Side-chain substitutions in a minibinder against a DUF4410 domain protein

The target, a DUF4410 domain-containing protein from Gammaproteobacteria: MKRSFGLITLLSLFMLAGCATTPADVAGAGTQLETRQIQTREYDTLDKAMTMRSVIATLQDLGFTIDQADAELGTVTATRLHEYTMRMTVTVVQKEGRRISVRANARVGENSVTDANTYQDFFVVLDKAMFLTLHKVD

The starting binder, a helical design of 77 residues: SEEFREFVREKLIEAAKSGNYEDFVEIVDEIFEYMDEYDDDIDDDDFFFAIDYILYVLQYLKKNKSDLSAAVDYLSQ

The binder lays its second and third helices across the target's strands, which present Thr75, Thr89, Thr91, Val93 and Asn105 among charged residues such as Asp70, Lys95, Arg103 and Arg107. The target's Glu72 and Leu73 sit in a neighboring loop, and its Arg36 in a helix. All structures and binding effects described here are calculated, with none measured. Each step makes one substitution in the baseline, meaning the best binder so far.

1. Met35 to Gln changes a helix 2 residue that only grazes target Arg103. Should it be adopted, the target is predicted to be held more weakly. The variant cannot be placed reliably on the target, so its contacts offer no explanation.

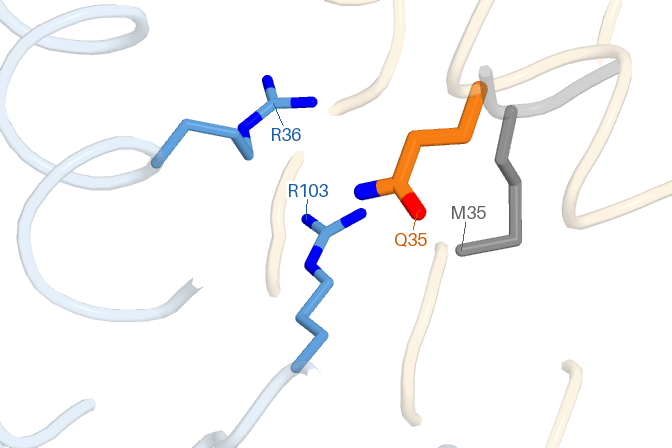
Met35 to Gln overlaid on the earlier pose near Arg36 and Arg103, with the old side chain gray, the new one orange and target residues blue. Each close-up shows one of several predicted models, with close polar atoms joined by dashes; the text goes by what most predictions agree on, which may be fewer bonds.

2. Met35 to Asn is examined next, at the same light contact with target Arg103. Predicted binding is diminished by it. Asn still grazes Arg103, but contacts shift elsewhere, and binder Phe24 and Phe47 lose target Leu73 and Thr91, respectively. Since both amides fare worse, Met may help support the binder's own fold.

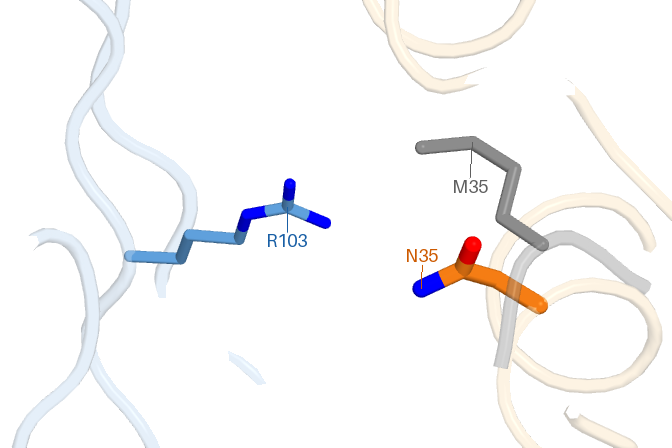
Met35 to Asn beside target Arg103.

3. Ile54 to Arg alters a helix 3 residue that just brushes target Leu73. Relative to the baseline, it is predicted to be very detrimental to binding. No dependable pose emerges. A long, charged side chain may be hard to accommodate beside that leucine.

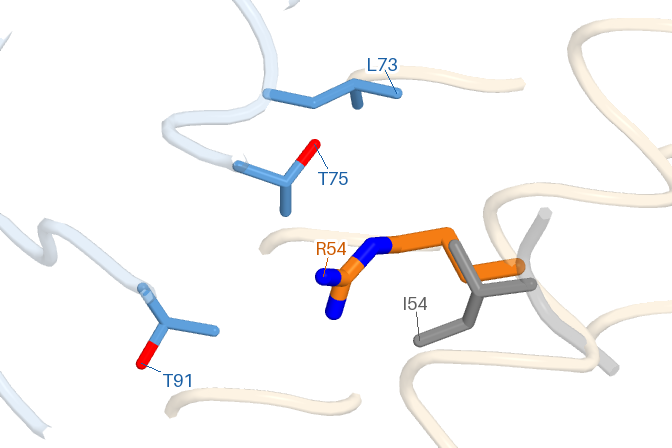
Ile54 to Arg with target Leu73, Thr75 and Thr91.

4. Tyr21 to Thr replaces a helix 2 residue that hydrogen-bonds to target Asp70 and rests against Glu72. Per the model, binding moves downward. Thr keeps the Glu72 contact but appears too short to reach Asp70. Binder Asp39 also loses its salt bridge to target Arg36, so the cost may not be purely local.

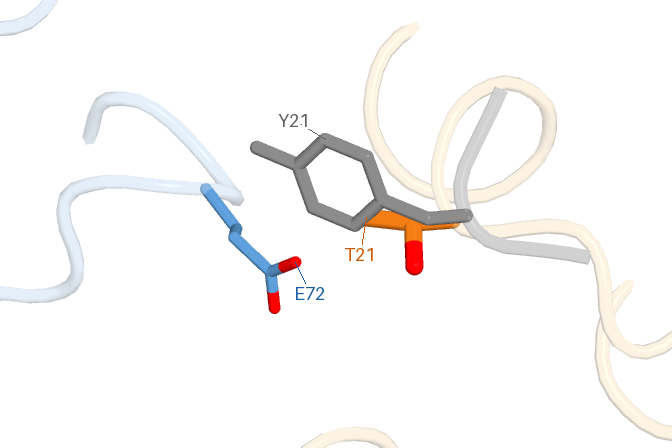
Tyr21 to Thr near target Glu72, with the old binder overlaid on the new pose.

5. Ile51 to Val trims a helix 3 residue lying against target Thr89. If it is adopted, the target is expected to be held about as tightly. Val still reaches Thr89, suggesting that the extra carbon adds little. Ile stays.

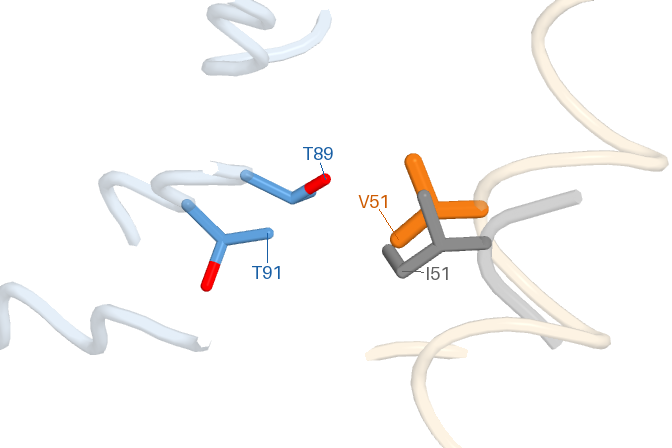
Ile51 to Val with target Thr89 and Thr91.

6. Ile42 to Tyr falls in the loop between helices 2 and 3, where the backbone hydrogen-bonds to target Arg36. Modelled binding is essentially unaffected. Tyr preserves that bond, leans on Arg36 and hydrogen-bonds to target Arg103, yet these additions bring no clear gain. The baseline remains the starting design.

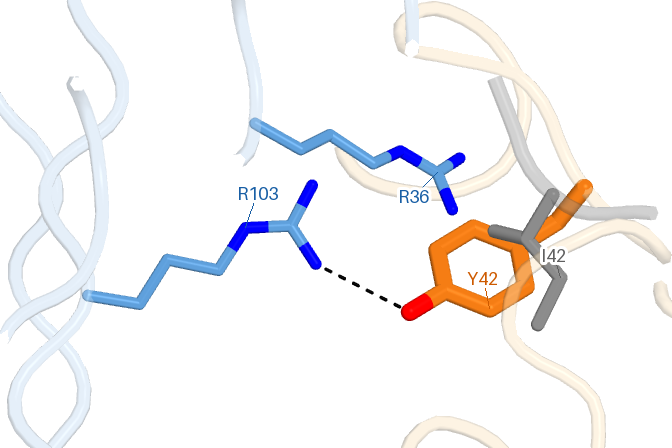
Ile42 to Tyr with target Arg36 and Arg103.

7. Phe48 to Gln replaces a helix 3 ring that lies against target Asn105, Arg107 and Ser112. The substitution is predicted to be highly beneficial for binding. Gln hydrogen-bonds to target Thr89 and Asn105 while staying against Arg107, and binder Ile51 and Leu58 gain contact with target Thr91 and Asp70, respectively. An amide can both donate and accept hydrogen bonds, which probably suits this polar patch better than a phenyl ring. This becomes the baseline.

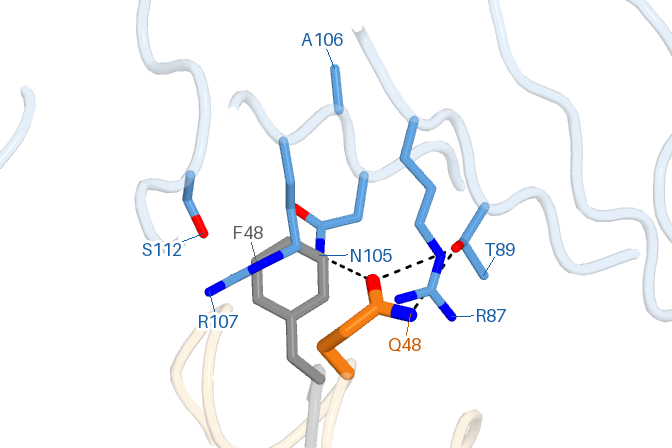
Phe48 to Gln among target Arg87, Thr89, Asn105, Arg107 and Ser112.

8. Phe24 to Ser removes a helix 2 ring that rests on target Leu73. Per the model, binding moves sharply downward. Ser makes no lasting contact with the target, and binder Phe32 and Leu58 lose target Thr91 and Asp70, respectively. The ring likely covers the greasy leucine and may also brace the binder's helices.

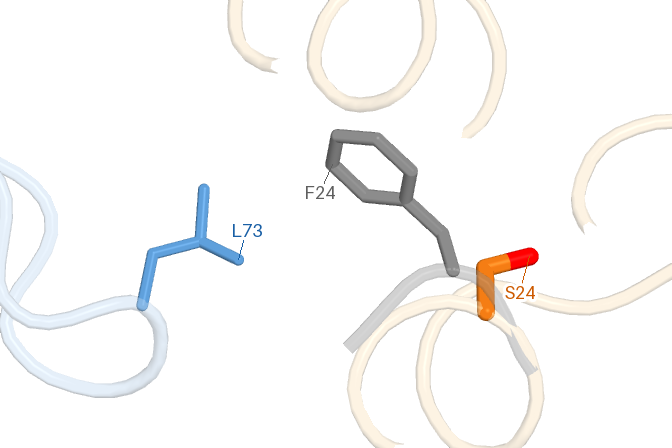
Phe24 to Ser beside target Leu73.

9. Ile54 to Ala shortens the residue that brushes target Leu73. With it in place, the target is predicted to be held about equally tightly, so Ile is kept. Ala has no persistent target contact, while binder Asp40 gains a backbone hydrogen bond to target Gln32. The trouble with Arg here was therefore probably its length or charge, rather than the loss of Ile.

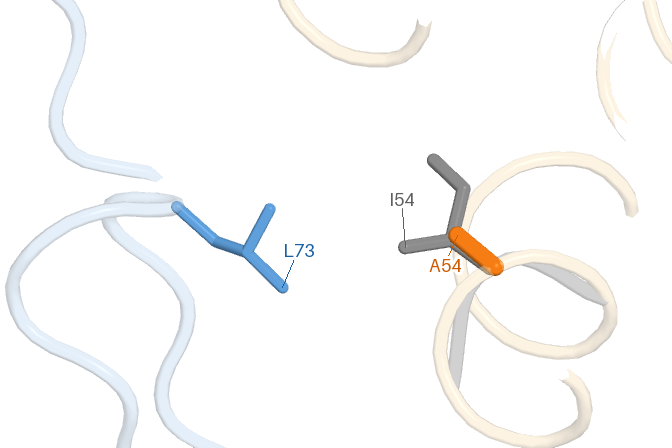
Ile54 to Ala beside target Leu73.

10. Gln48 to His revisits the residue that hydrogen-bonds to target Thr89 and Asn105 and lies along Arg107. Computed binding is diminished by it. His retains Asn105 and Arg107 but misses Thr89, and binder Ile51 loses target Thr91. Polarity alone seems insufficient, as the flexible Gln bridges partners that the stiffer ring does not.

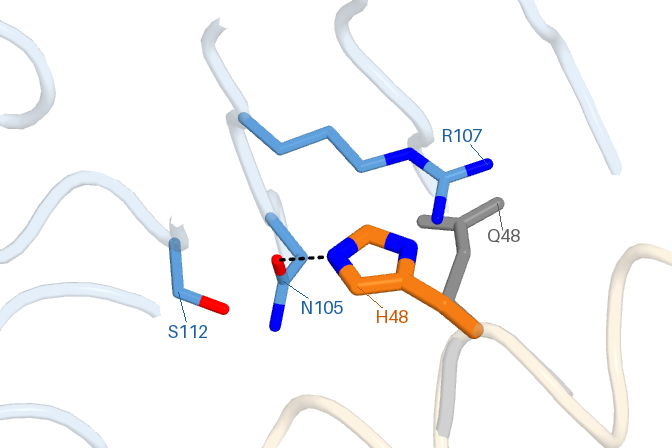
Gln48 to His with target Asn105, Arg107 and Ser112, the old binder overlaid on the new pose.

11. Ile51 to Met changes a residue that now sits on both Thr89 and Thr91 of the target. It is predicted to be roughly neutral for binding and is not carried forward. Met keeps both threonines and reaches Thr75 too. Together with the Val result, this suggests that the threonine surface accepts nonpolar side chains of varied shape.

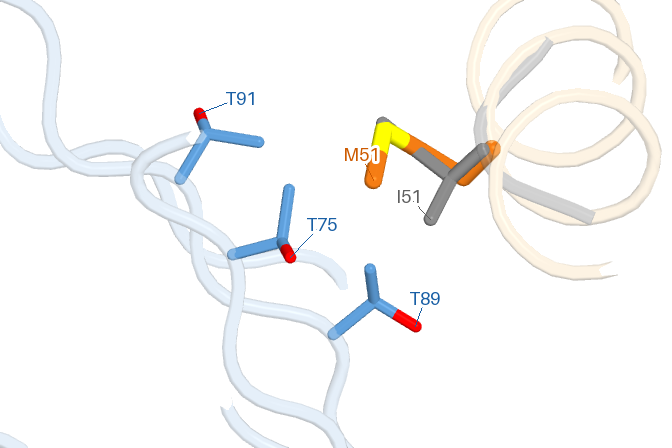
Ile51 to Met over target Thr75, Thr89 and Thr91.

12. Phe32 to Leu shrinks a helix 2 residue covering target Thr91 and Val93. Per the model, binding moves neither up nor down to any clear degree. Leu holds on to Val93 only, while binder Tyr21 and Asp36 gain hydrogen bonds to target Glu72 and Ser101, respectively. These shifts may offset the losses. Phe stays.

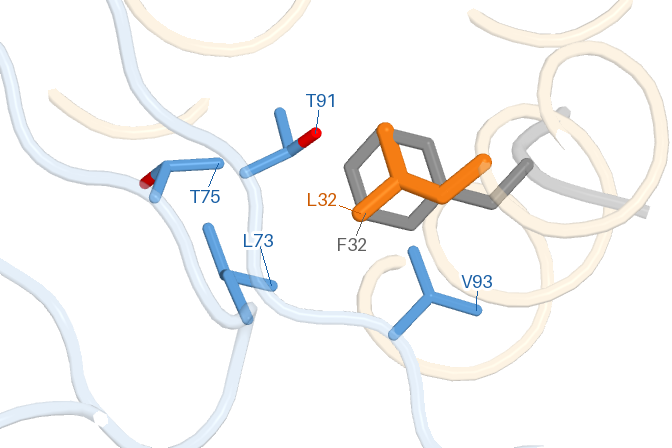
Phe32 to Leu with target Leu73, Thr75, Thr91 and Val93.

13. Asp44 to Phe replaces a helix 3 residue that forms a salt bridge with target Arg36, hydrogen-bonds to Gln39 and touches Ser112. Should it be adopted, the target is expected to be held more weakly. The ring spreads over target Thr35, Gln39, Ser112, Thr114 and Tyr119, but Asp's polar bonds disappear, as does the backbone bond from binder Ile42 to Arg36. Broader contact apparently cannot make up for them.

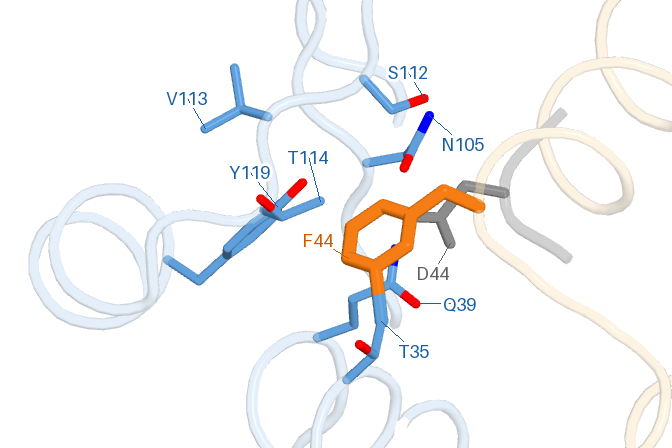
Asp44 to Phe among target Thr35, Gln39, Asn105, Ser112, Thr114 and Tyr119.

14. Leu58 to Ser is examined in helix 3, where Leu presses against target Asp70 and Leu73. Predicted binding is enhanced by it, and the variant becomes the baseline. Ser only skims those residues, so the contacts do not explain the gain. One possibility is that removing nonpolar bulk lets the charged Asp70 stay better hydrated.

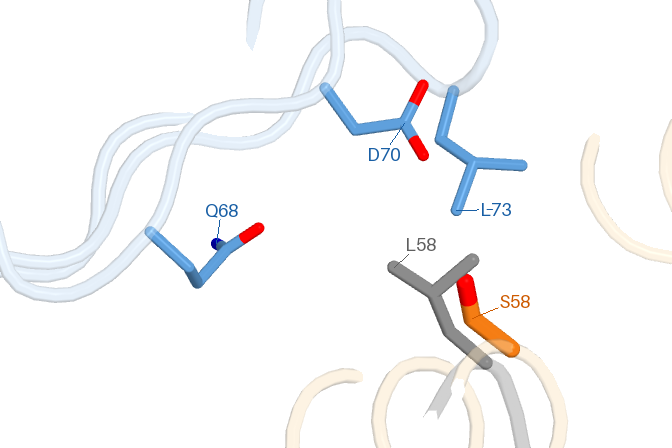
Leu58 to Ser with target Gln68, Asp70 and Leu73.

15. Asp36 to Glu lengthens a helix 2 residue that forms a salt bridge with target Lys95. Relative to the baseline, it is predicted to be about neutral for binding, and Asp is retained. Glu keeps the bridge and also lies against the lysine, whose flexibility probably accommodates either acid.

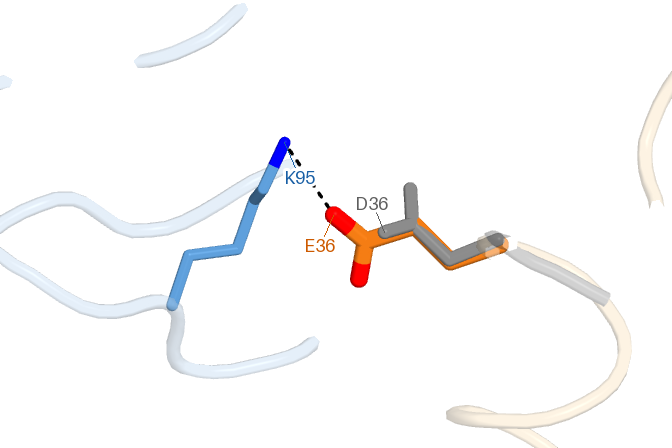
Asp36 to Glu beside target Lys95.

16. Asp40 to Glu alters a residue at the end of helix 2 with no stable target contact. Per the model, binding stays about level, and the baseline is unchanged. A backbone hydrogen bond to target Gln32 appears, but it also appeared with Ile54 to Ala, so it evidently does not require Glu.

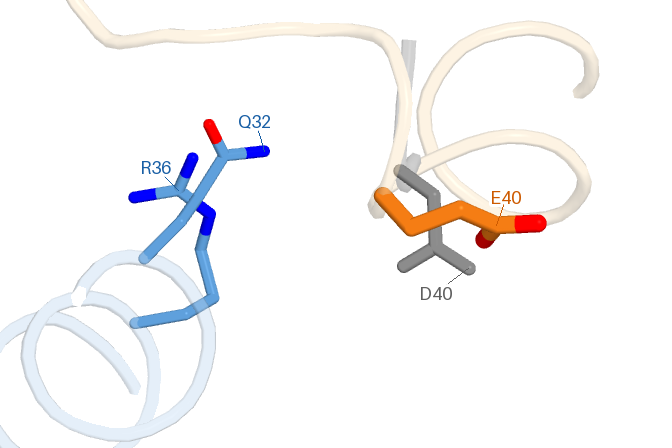
Asp40 to Glu near target Gln32 and Arg36.

The best design overall carries Phe48 to Gln and Leu58 to Ser. It has a confidently modelled interface and is predicted to bind far better than the start.

Its sequence: SEEFREFVREKLIEAAKSGNYEDFVEIVDEIFEYMDEYDDDIDDDDFQFAIDYILYVSQYLKKNKSDLSAAVDYLSQ

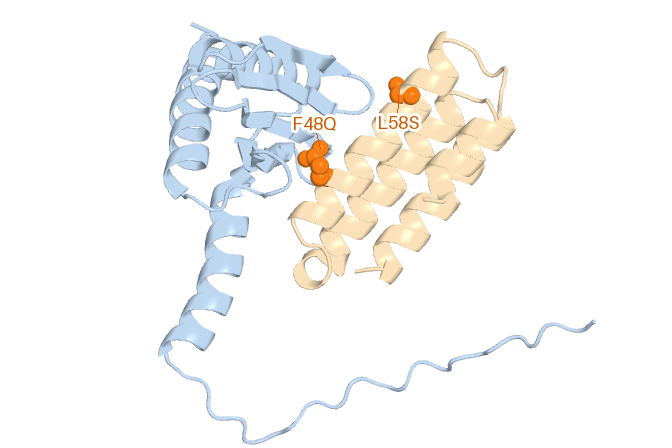
The final complex, with the target pale blue, the binder pale orange and the side chains that differ from the start as orange spheres.

For this target, the predictions favor nonpolar cover over Leu73, Val93 and the threonine surface, with well-matched polar groups around it. On the binder, that means keeping Phe24 and Val28 against target Leu73, and Phe32, Phe47 and Ile51 over the strands. Position 32 tolerates Leu, and position 51 tolerates Val or Met. The largest predicted gain comes from Gln48 bridging target Thr89 and Asn105, where Phe and His both do less well. At position 58, small, polar Ser is favored over Leu.

Around the edge, the final model pairs binder Asp36, Asp39, Asp45 and Asp52 with target Lys95, Arg36, Arg107 and Arg87, respectively, while binder Tyr21 and Lys62 engage target Asp70. Of those salt bridges, only position 36 is varied, and either acid serves. The predictions argue against Ser at 24 and Arg at 54 most strongly, and also against Thr at 21, Gln or Asn at 35, and Phe in place of Asp44. Extra contact alone, as with Tyr42 or Met51, brings no clear predicted benefit.